# Recognition of an Hsp20 family protein by an antibody Fv

The target was an Hsp20/alpha crystallin family protein.

Target sequence: MTSKTHLTESDPLVRRYDYGDAVIVAADLGVDDDRVAVDVVQDTAIVTRDDSPTDQYELPVPDGDSTRAFINNGVVTVEVSR

Starting design: VH: QVQLQESGAEVMKPGASVKISCKATGYTFTRSVMEWMKQRPGGGLEYIGEIKPRNGETYYNEKFKGKATFTADTSSNTAYMQLSSLTSEDSAVYYCARDLRADIYWGQGTTLTVSS VL: DIELTQSPATLSVTPGDSVSLSCRASQSIRIYLHWYQQKSHEPPRLLIKYASKLLSGIPSRFSGSGSGTDFTLSINSVETEDFGMYFCGQAYSLPVTFGGGTKLEIK

None of these binders was made or assayed, and every structure and binding effect is a prediction. Binder residues are marked HC (heavy chain) or LC (light chain) and numbered sequentially along each chain. Unmarked residues belong to the target.

The starting heavy chain sat against the target's loops, with HC Arg31 pairing with Asp34, and HC Arg98 and HC Arg101 with Asp51. The light chain lay across the strands. LC Ile31, LC Tyr32 and LC Tyr50 covered a hydrophobic patch formed by Val41 and Ile46, flanked by salt bridges to Asp39 and Glu58.

## 1. HC 100; LC 32, 50 and 93

This variant had phenylalanine in place of HC Leu100 and LC Tyr50, and methionine in place of LC Tyr32 and LC Ser93. The set was predicted to be strongly affinity-reducing. No reliable complex emerged, so the cause was unclear, although the changes removed the tyrosine hydroxyls available to Glu58 and Gln56.

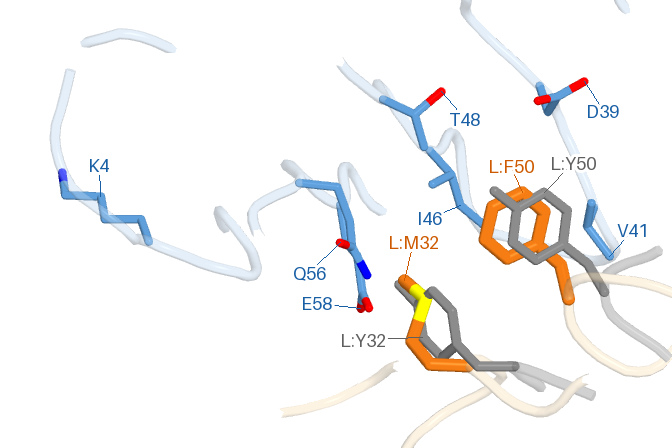
LC Tyr50 to Phe and LC Tyr32 to Met near Ile46, Gln56 and Glu58, with old side chains gray, new ones orange and target residues blue. Throughout, dashed lines are the polar contacts of just the one model drawn; the text goes by what most predictions agree on, which may be fewer bonds.

## 2. HC 52 and 98; LC 49 and 50

Leucine in place of HC Lys52, lysine in place of HC Arg98, arginine in place of LC Lys49 and phenylalanine in place of LC Tyr50 together reduced predicted binding. LC Arg49 still paired with Asp39, and HC Leu52 rested against Asp51. However, HC Lys98 lost the salt bridge to Asp51, and LC Phe50 kept its packing but could not hydrogen-bond to Gln56. Either loss may have mattered.

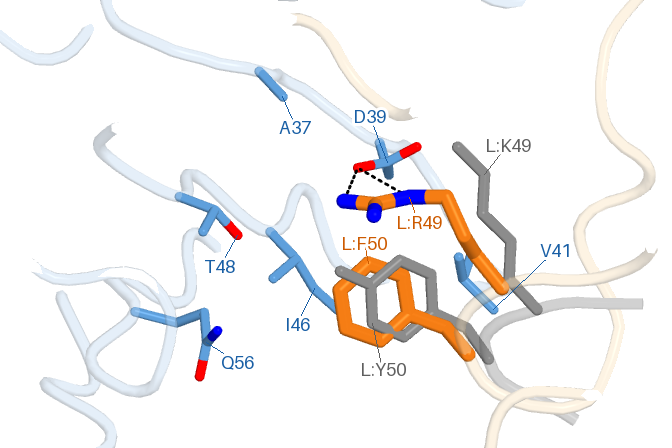
LC Tyr50 to Phe and LC Lys49 to Arg near Asp39, Val41 and Gln56.

## 3. HC 101

Asparagine in place of HC Arg101 was a predicted setback. This CDR-H3 residue gave up its packing and salt bridge with Asp51 for packing and a hydrogen bond with Thr48. The short amide apparently offered too little in exchange.

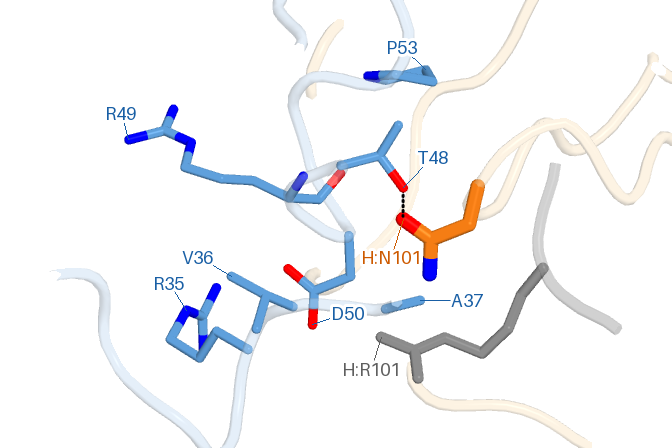
HC Arg101 to Asn near Thr48 and Asp50.

## 4. LC 32

With arginine in place of LC Tyr32, the binder was expected to hold the target more loosely. The CDR-L1 arginine formed a salt bridge with Glu58, but the packing against Lys4 and Ile46 disappeared and the binder shifted. Complementary charge seemed a poor substitute for the ring's fit.

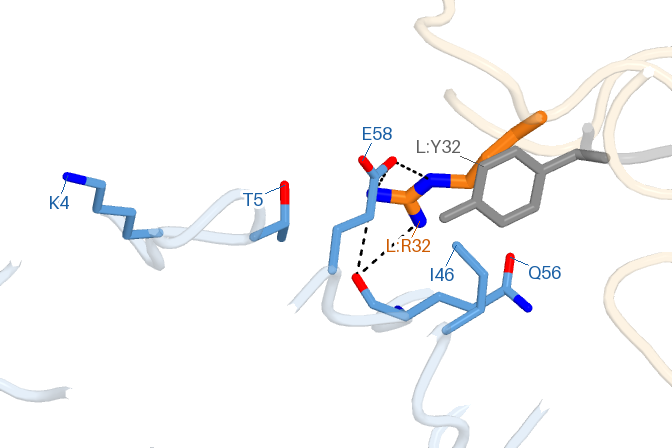
LC Tyr32 to Arg near Lys4, Ile46 and Glu58.

## 5. HC 100 and 101

The variant with lysine in place of HC Leu100 and tyrosine in place of HC Arg101 was modelled as a stronger binder than the best design so far. HC Lys100 lay against Asp50, whereas the leucine had touched Pro53. HC Tyr101 surrendered the Asp51 salt bridge but nestled among Arg35, Val36, Ala37, Thr48, Arg49 and Asp50, hydrogen-bonding to the backbone of Arg35 and Val36. A broad ring with a polar tip plausibly suited this site, though the two effects were not separated. Both changes were kept.

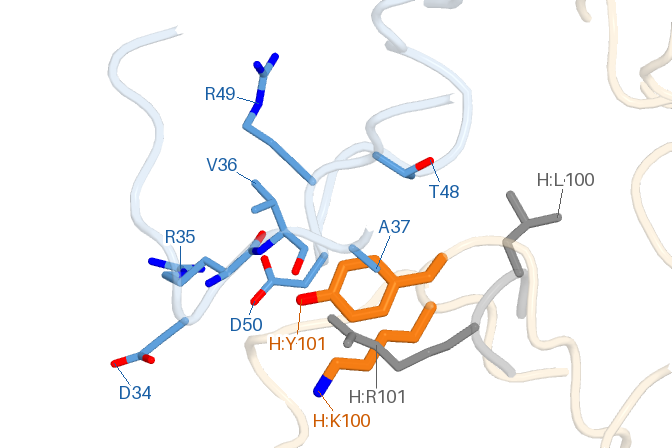
HC Arg101 to Tyr and HC Leu100 to Lys near Arg35, Val36 and Asp50.

## 6. HC 33 and 59; LC 32 and 50

Leucine in place of HC Val33, asparagine in place of HC Tyr59, and arginine in place of LC Tyr32 and LC Tyr50 gave a far worse predicted binder. Its position on the target was uncertain. Putting charges where both rings had covered Ile46 was a plausible cause.

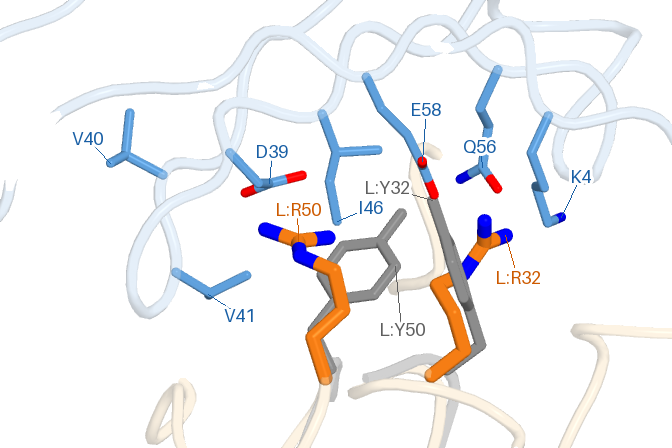
LC Tyr32 and LC Tyr50 to Arg near Val41 and Ile46, with the variant superposed on the earlier pose.

## 7. LC 94

Aspartate in place of LC Leu94 was computed to be about affinity-neutral. In CDR-L3, the leucine had simply leaned on Thr2. The aspartate also reached Met1 and hydrogen-bonded to the side chain and backbone of Thr2, while LC Tyr92 lost touch with Lys4. The cost of taking a carboxylate out of water may have offset the new bonds. The leucine stayed.

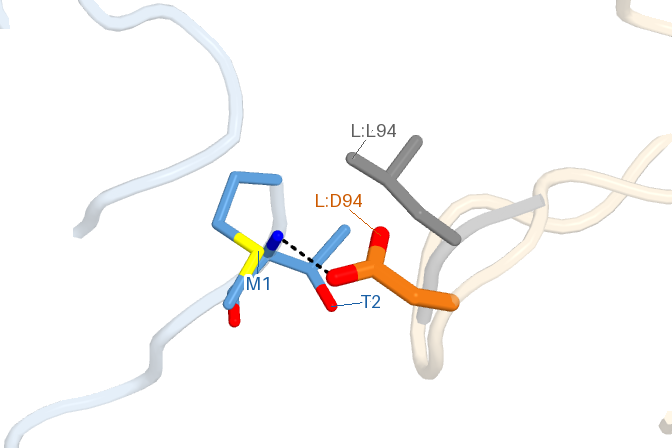
LC Leu94 to Asp beside Met1 and Thr2.

## 8. LC 30

Lysine in place of LC Arg30 boosted predicted binding. Both CDR-L1 side chains formed a salt bridge with Glu58, so the contacts did not explain the gain. The lysine was carried forward.

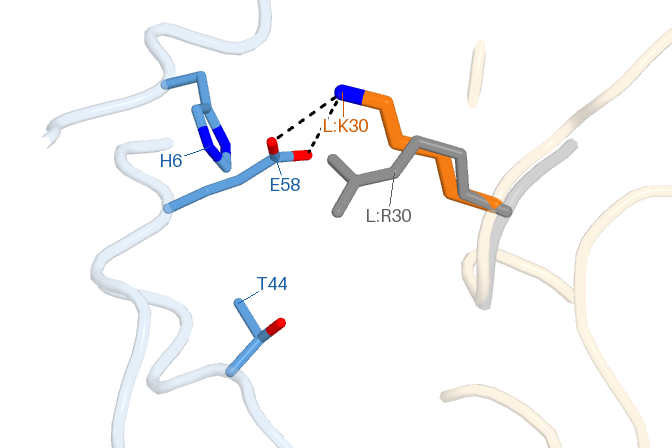
LC Arg30 to Lys near His6, Thr44 and Glu58.

## 9. HC 30, 31 and 99; LC 50

Valine in place of HC Thr30, glycine in place of HC Arg31, serine in place of HC Asp99 and glutamate in place of LC Tyr50 amounted to a large predicted setback. No dependable binding mode was found. The glutamate would have faced acidic Asp39 and the hydrophobic patch, a likely mismatch, and the glycine removed a side chain that had touched Arg35 and Asp50.

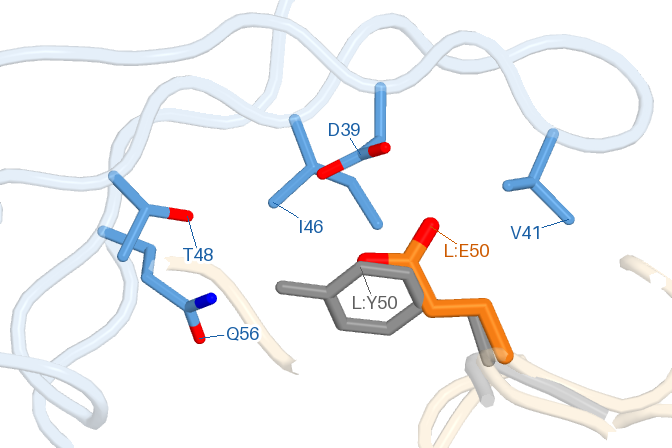
LC Tyr50 to Glu near Asp39, Val41 and Ile46, with the variant superposed on the earlier pose.

## 10. HC 32 and 101; LC 52 and 92

With glycine in place of HC Ser32, valine in place of HC Tyr101, leucine in place of LC Ser52 and glutamine in place of LC Tyr92, modelled binding was much looser. HC Val101 reached only Thr48, and LC Gln92 merely grazed Thr2 and Lys4. New contacts, from the HC Gly32 backbone to Asp50 and from LC Leu52 to Val41 and Gln42, apparently could not compensate.

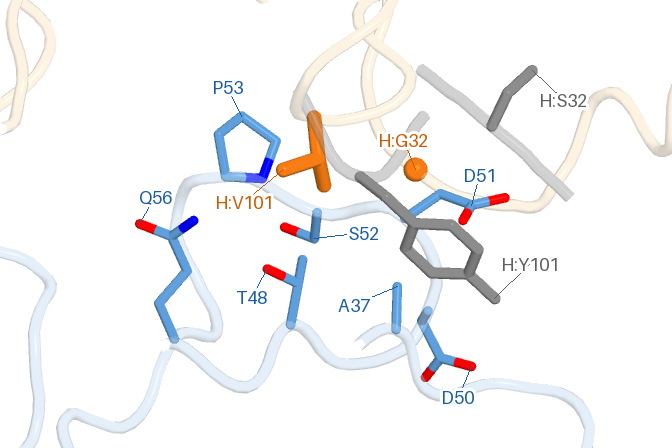
HC Tyr101 to Val and HC Ser32 to Gly near Thr48 and Asp50.

## 11. HC 52; LC 93

The variant with aspartate in place of HC Lys52 and arginine in place of LC Ser93 was predicted to bind far more weakly than the best design so far. Neither new residue engaged the target steadily. CDR-H2 lost the hydrogen bond from HC Lys52 to Ser52 and the salt bridge from HC Arg54 to Asp51. The acidic loop may have repelled the added carboxylate.

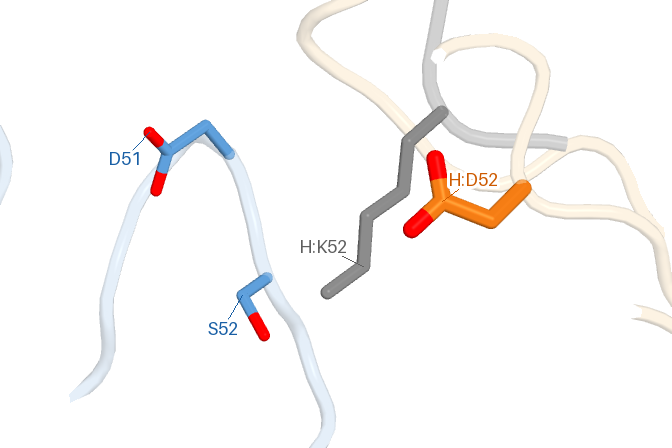
HC Lys52 to Asp near Asp51 and Ser52.

## 12. LC 94

Aspartate in place of LC Leu94, now alongside LC Lys30, made essentially no difference to predicted binding. The hydrogen bonds to Thr2 returned, while LC Tyr50 lost one to Thr48. The change was not retained.

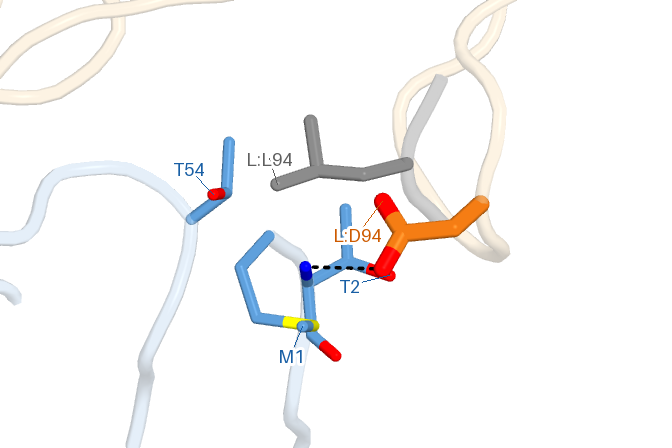
LC Leu94 to Asp near Met1, Thr2 and Thr54.

## 13. HC 102; LC 92, 94 and 96

Arginine in place of HC Ala102, aspartate in place of LC Tyr92 and LC Leu94, and isoleucine in place of LC Val96 were together predicted to be affinity-enhancing. HC Arg102 reached Pro53 and Thr54, where alanine had made no lasting contact. LC Asp92 traded packing on Lys4 for a hydrogen bond from its backbone to Thr2, which LC Asp94 also engaged. LC Ile96 stayed clear of the target. Since LC Asp94 alone had been neutral, the gain presumably needed one or more of its companions. All four were kept.

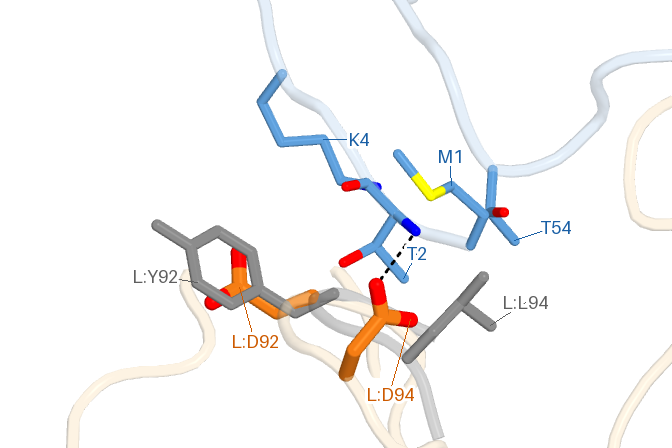
LC Leu94 and LC Tyr92 to Asp near Met1, Thr2 and Lys4.

## 14. LC 32

Methionine in place of LC Tyr32 reduced computed binding. It touched Ile46, Gln56 and Glu58, but lost the packing on Lys4 and the hydrogen bond to Glu58. Neighbouring hydrogen bonds, including that from LC Tyr50 to Gln56, also lapsed. Hydrophobicity alone seemed insufficient here.

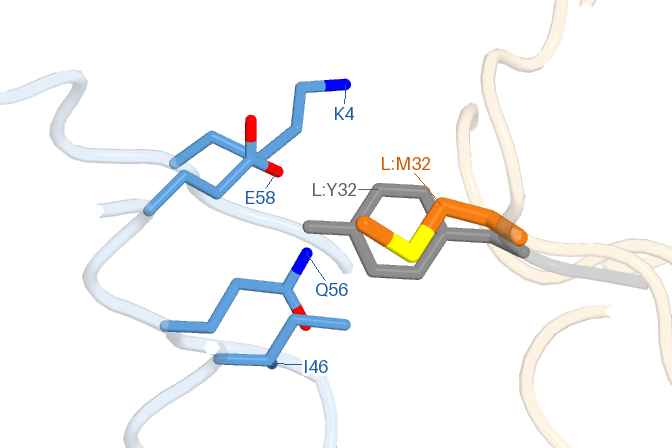
LC Tyr32 to Met near Lys4, Ile46 and Glu58.

## 15. HC 100 and 102; LC 30 and 94

Tyrosine in place of HC Lys100, alanine in place of HC Arg102, arginine in place of LC Lys30 and leucine in place of LC Asp94 proved a major setback in the prediction. Both heavy-chain positions disengaged, and the hydrogen bonds from LC 94 to Thr2 vanished. LC Arg30 still paired with Glu58, but it reversed an earlier gain, so the loss was probably shared.

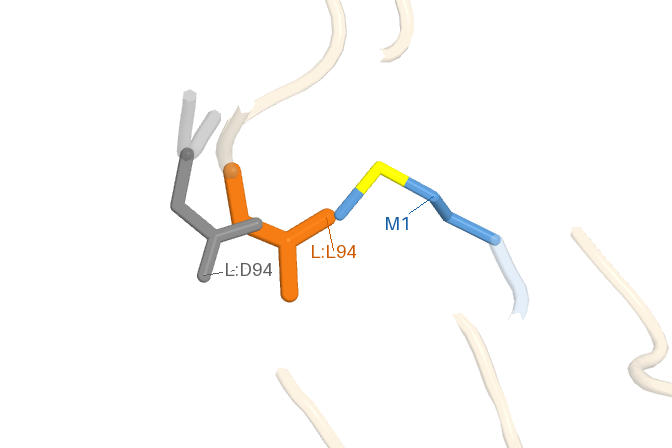
LC Asp94 to Leu beside Met1, with the earlier binder superposed on the new pose.

## 16. HC 32, 52, 59 and 101

With tyrosine in place of HC Ser32, glutamine in place of HC Lys52, lysine in place of HC Tyr59 and leucine in place of HC Tyr101, much looser binding was expected. HC Tyr32 met Asp50, and HC Lys59 stayed on Met1. HC Leu101 preserved most of the tyrosine's packing but not its hydrogen bond to Val36, and HC Gln52 lost the bond to Ser52. These polar losses may have outweighed the packing.

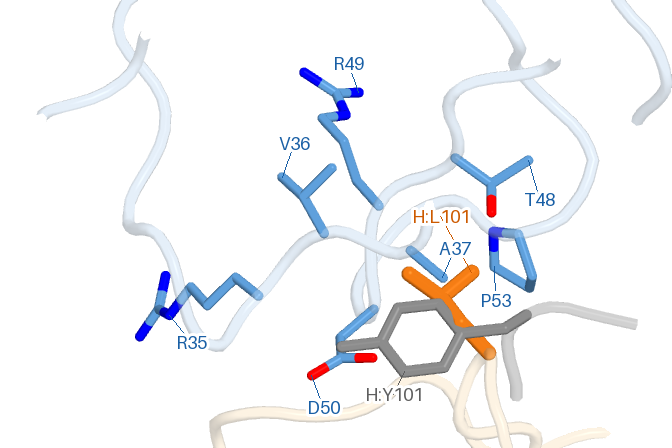
HC Tyr101 to Leu near Val36, Ala37 and Thr48.

## 17. HC 52 and 102

The variant with arginine in place of HC Lys52 and valine in place of HC Arg102 was a weaker predicted binder than the best design so far. HC Arg52 kept the hydrogen bond to Ser52 and added one to the Asp51 backbone. HC Val102 touched Pro53 but not Thr54. Its shorter reach, or the loss of positive charge near the acidic loop, may have been responsible.

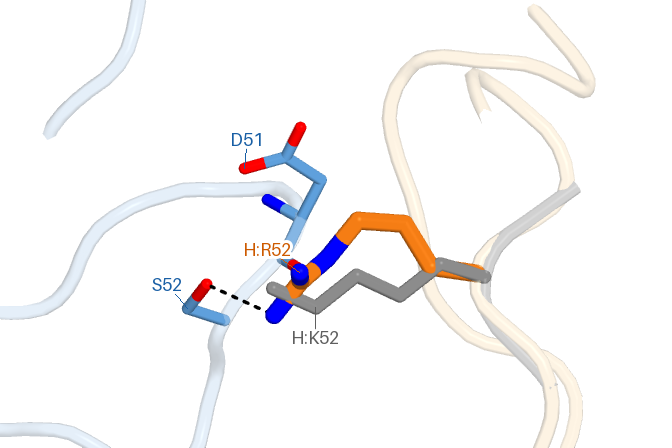
HC Lys52 to Arg beside Asp51 and Ser52.

## 18. HC 101 and 102; LC 31 and 94

Asparagine in place of HC Tyr101, alanine in place of HC Arg102, phenylalanine in place of LC Ile31 and tyrosine in place of LC Asp94 made a far worse modelled binder. HC Asn101 touched only Thr48, HC Ala102 fell out of contact, and LC Tyr94 made no hydrogen bonds to Thr2. LC Phe31 extended its packing to Thr44, apparently too small a return.

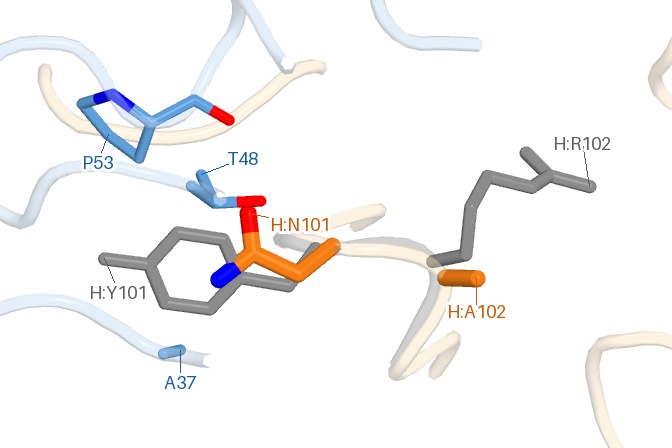
HC Tyr101 to Asn and HC Arg102 to Ala near Ala37, Thr48 and Pro53, with the earlier binder superposed on the new pose.

## The resulting design

Variant 13 was the best overall, predicted to bind far better than the start and with a confidently modelled interface. It carried HC Lys100, HC Tyr101, HC Arg102, LC Lys30, LC Asp92, LC Asp94 and LC Ile96.

Final design: VH: QVQLQESGAEVMKPGASVKISCKATGYTFTRSVMEWMKQRPGGGLEYIGEIKPRNGETYYNEKFKGKATFTADTSSNTAYMQLSSLTSEDSAVYYCARDKYRDIYWGQGTTLTVSS VL: DIELTQSPATLSVTPGDSVSLSCRASQSIKIYLHWYQQKSHEPPRLLIKYASKLLSGIPSRFSGSGSGTDFTLSINSVETEDFGMYFCGQADSDPITFGGGTKLEIK

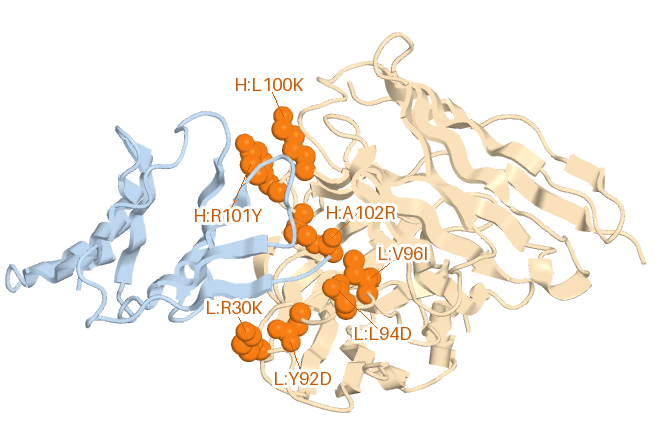
The final complex, with the target pale blue, the binder pale orange and the side chains that differ from the start shown as orange spheres.

## What the target asked of a binder

Along the strands, the predictions favored tyrosines at LC 32 and LC 50, whose rings covered hydrophobic surface while their hydroxyls reached polar neighbours. The evidence was most direct at LC 32. Lysines at LC 30, LC 49 and LC 53 met the flanking Glu58 and Asp39.

Around the loop from Asp50 to Thr54, the favored arrangement was tyrosine at HC 101, combining broad packing with a hydrogen bond to the target backbone, and long, basic side chains at HC 52, HC 100 and HC 102. These preferences rested largely on combined changes. Aspartates at LC 92 and LC 94 met the target's N-terminus, but showed a predicted benefit only as part of a group.

The predictions argued against replacing the interface tyrosines at LC 32, LC 50 and HC 101, shortening HC 102, or placing acids opposite Asp39 or Asp51. An added salt bridge or hydrogen bond did not by itself ensure tighter predicted binding.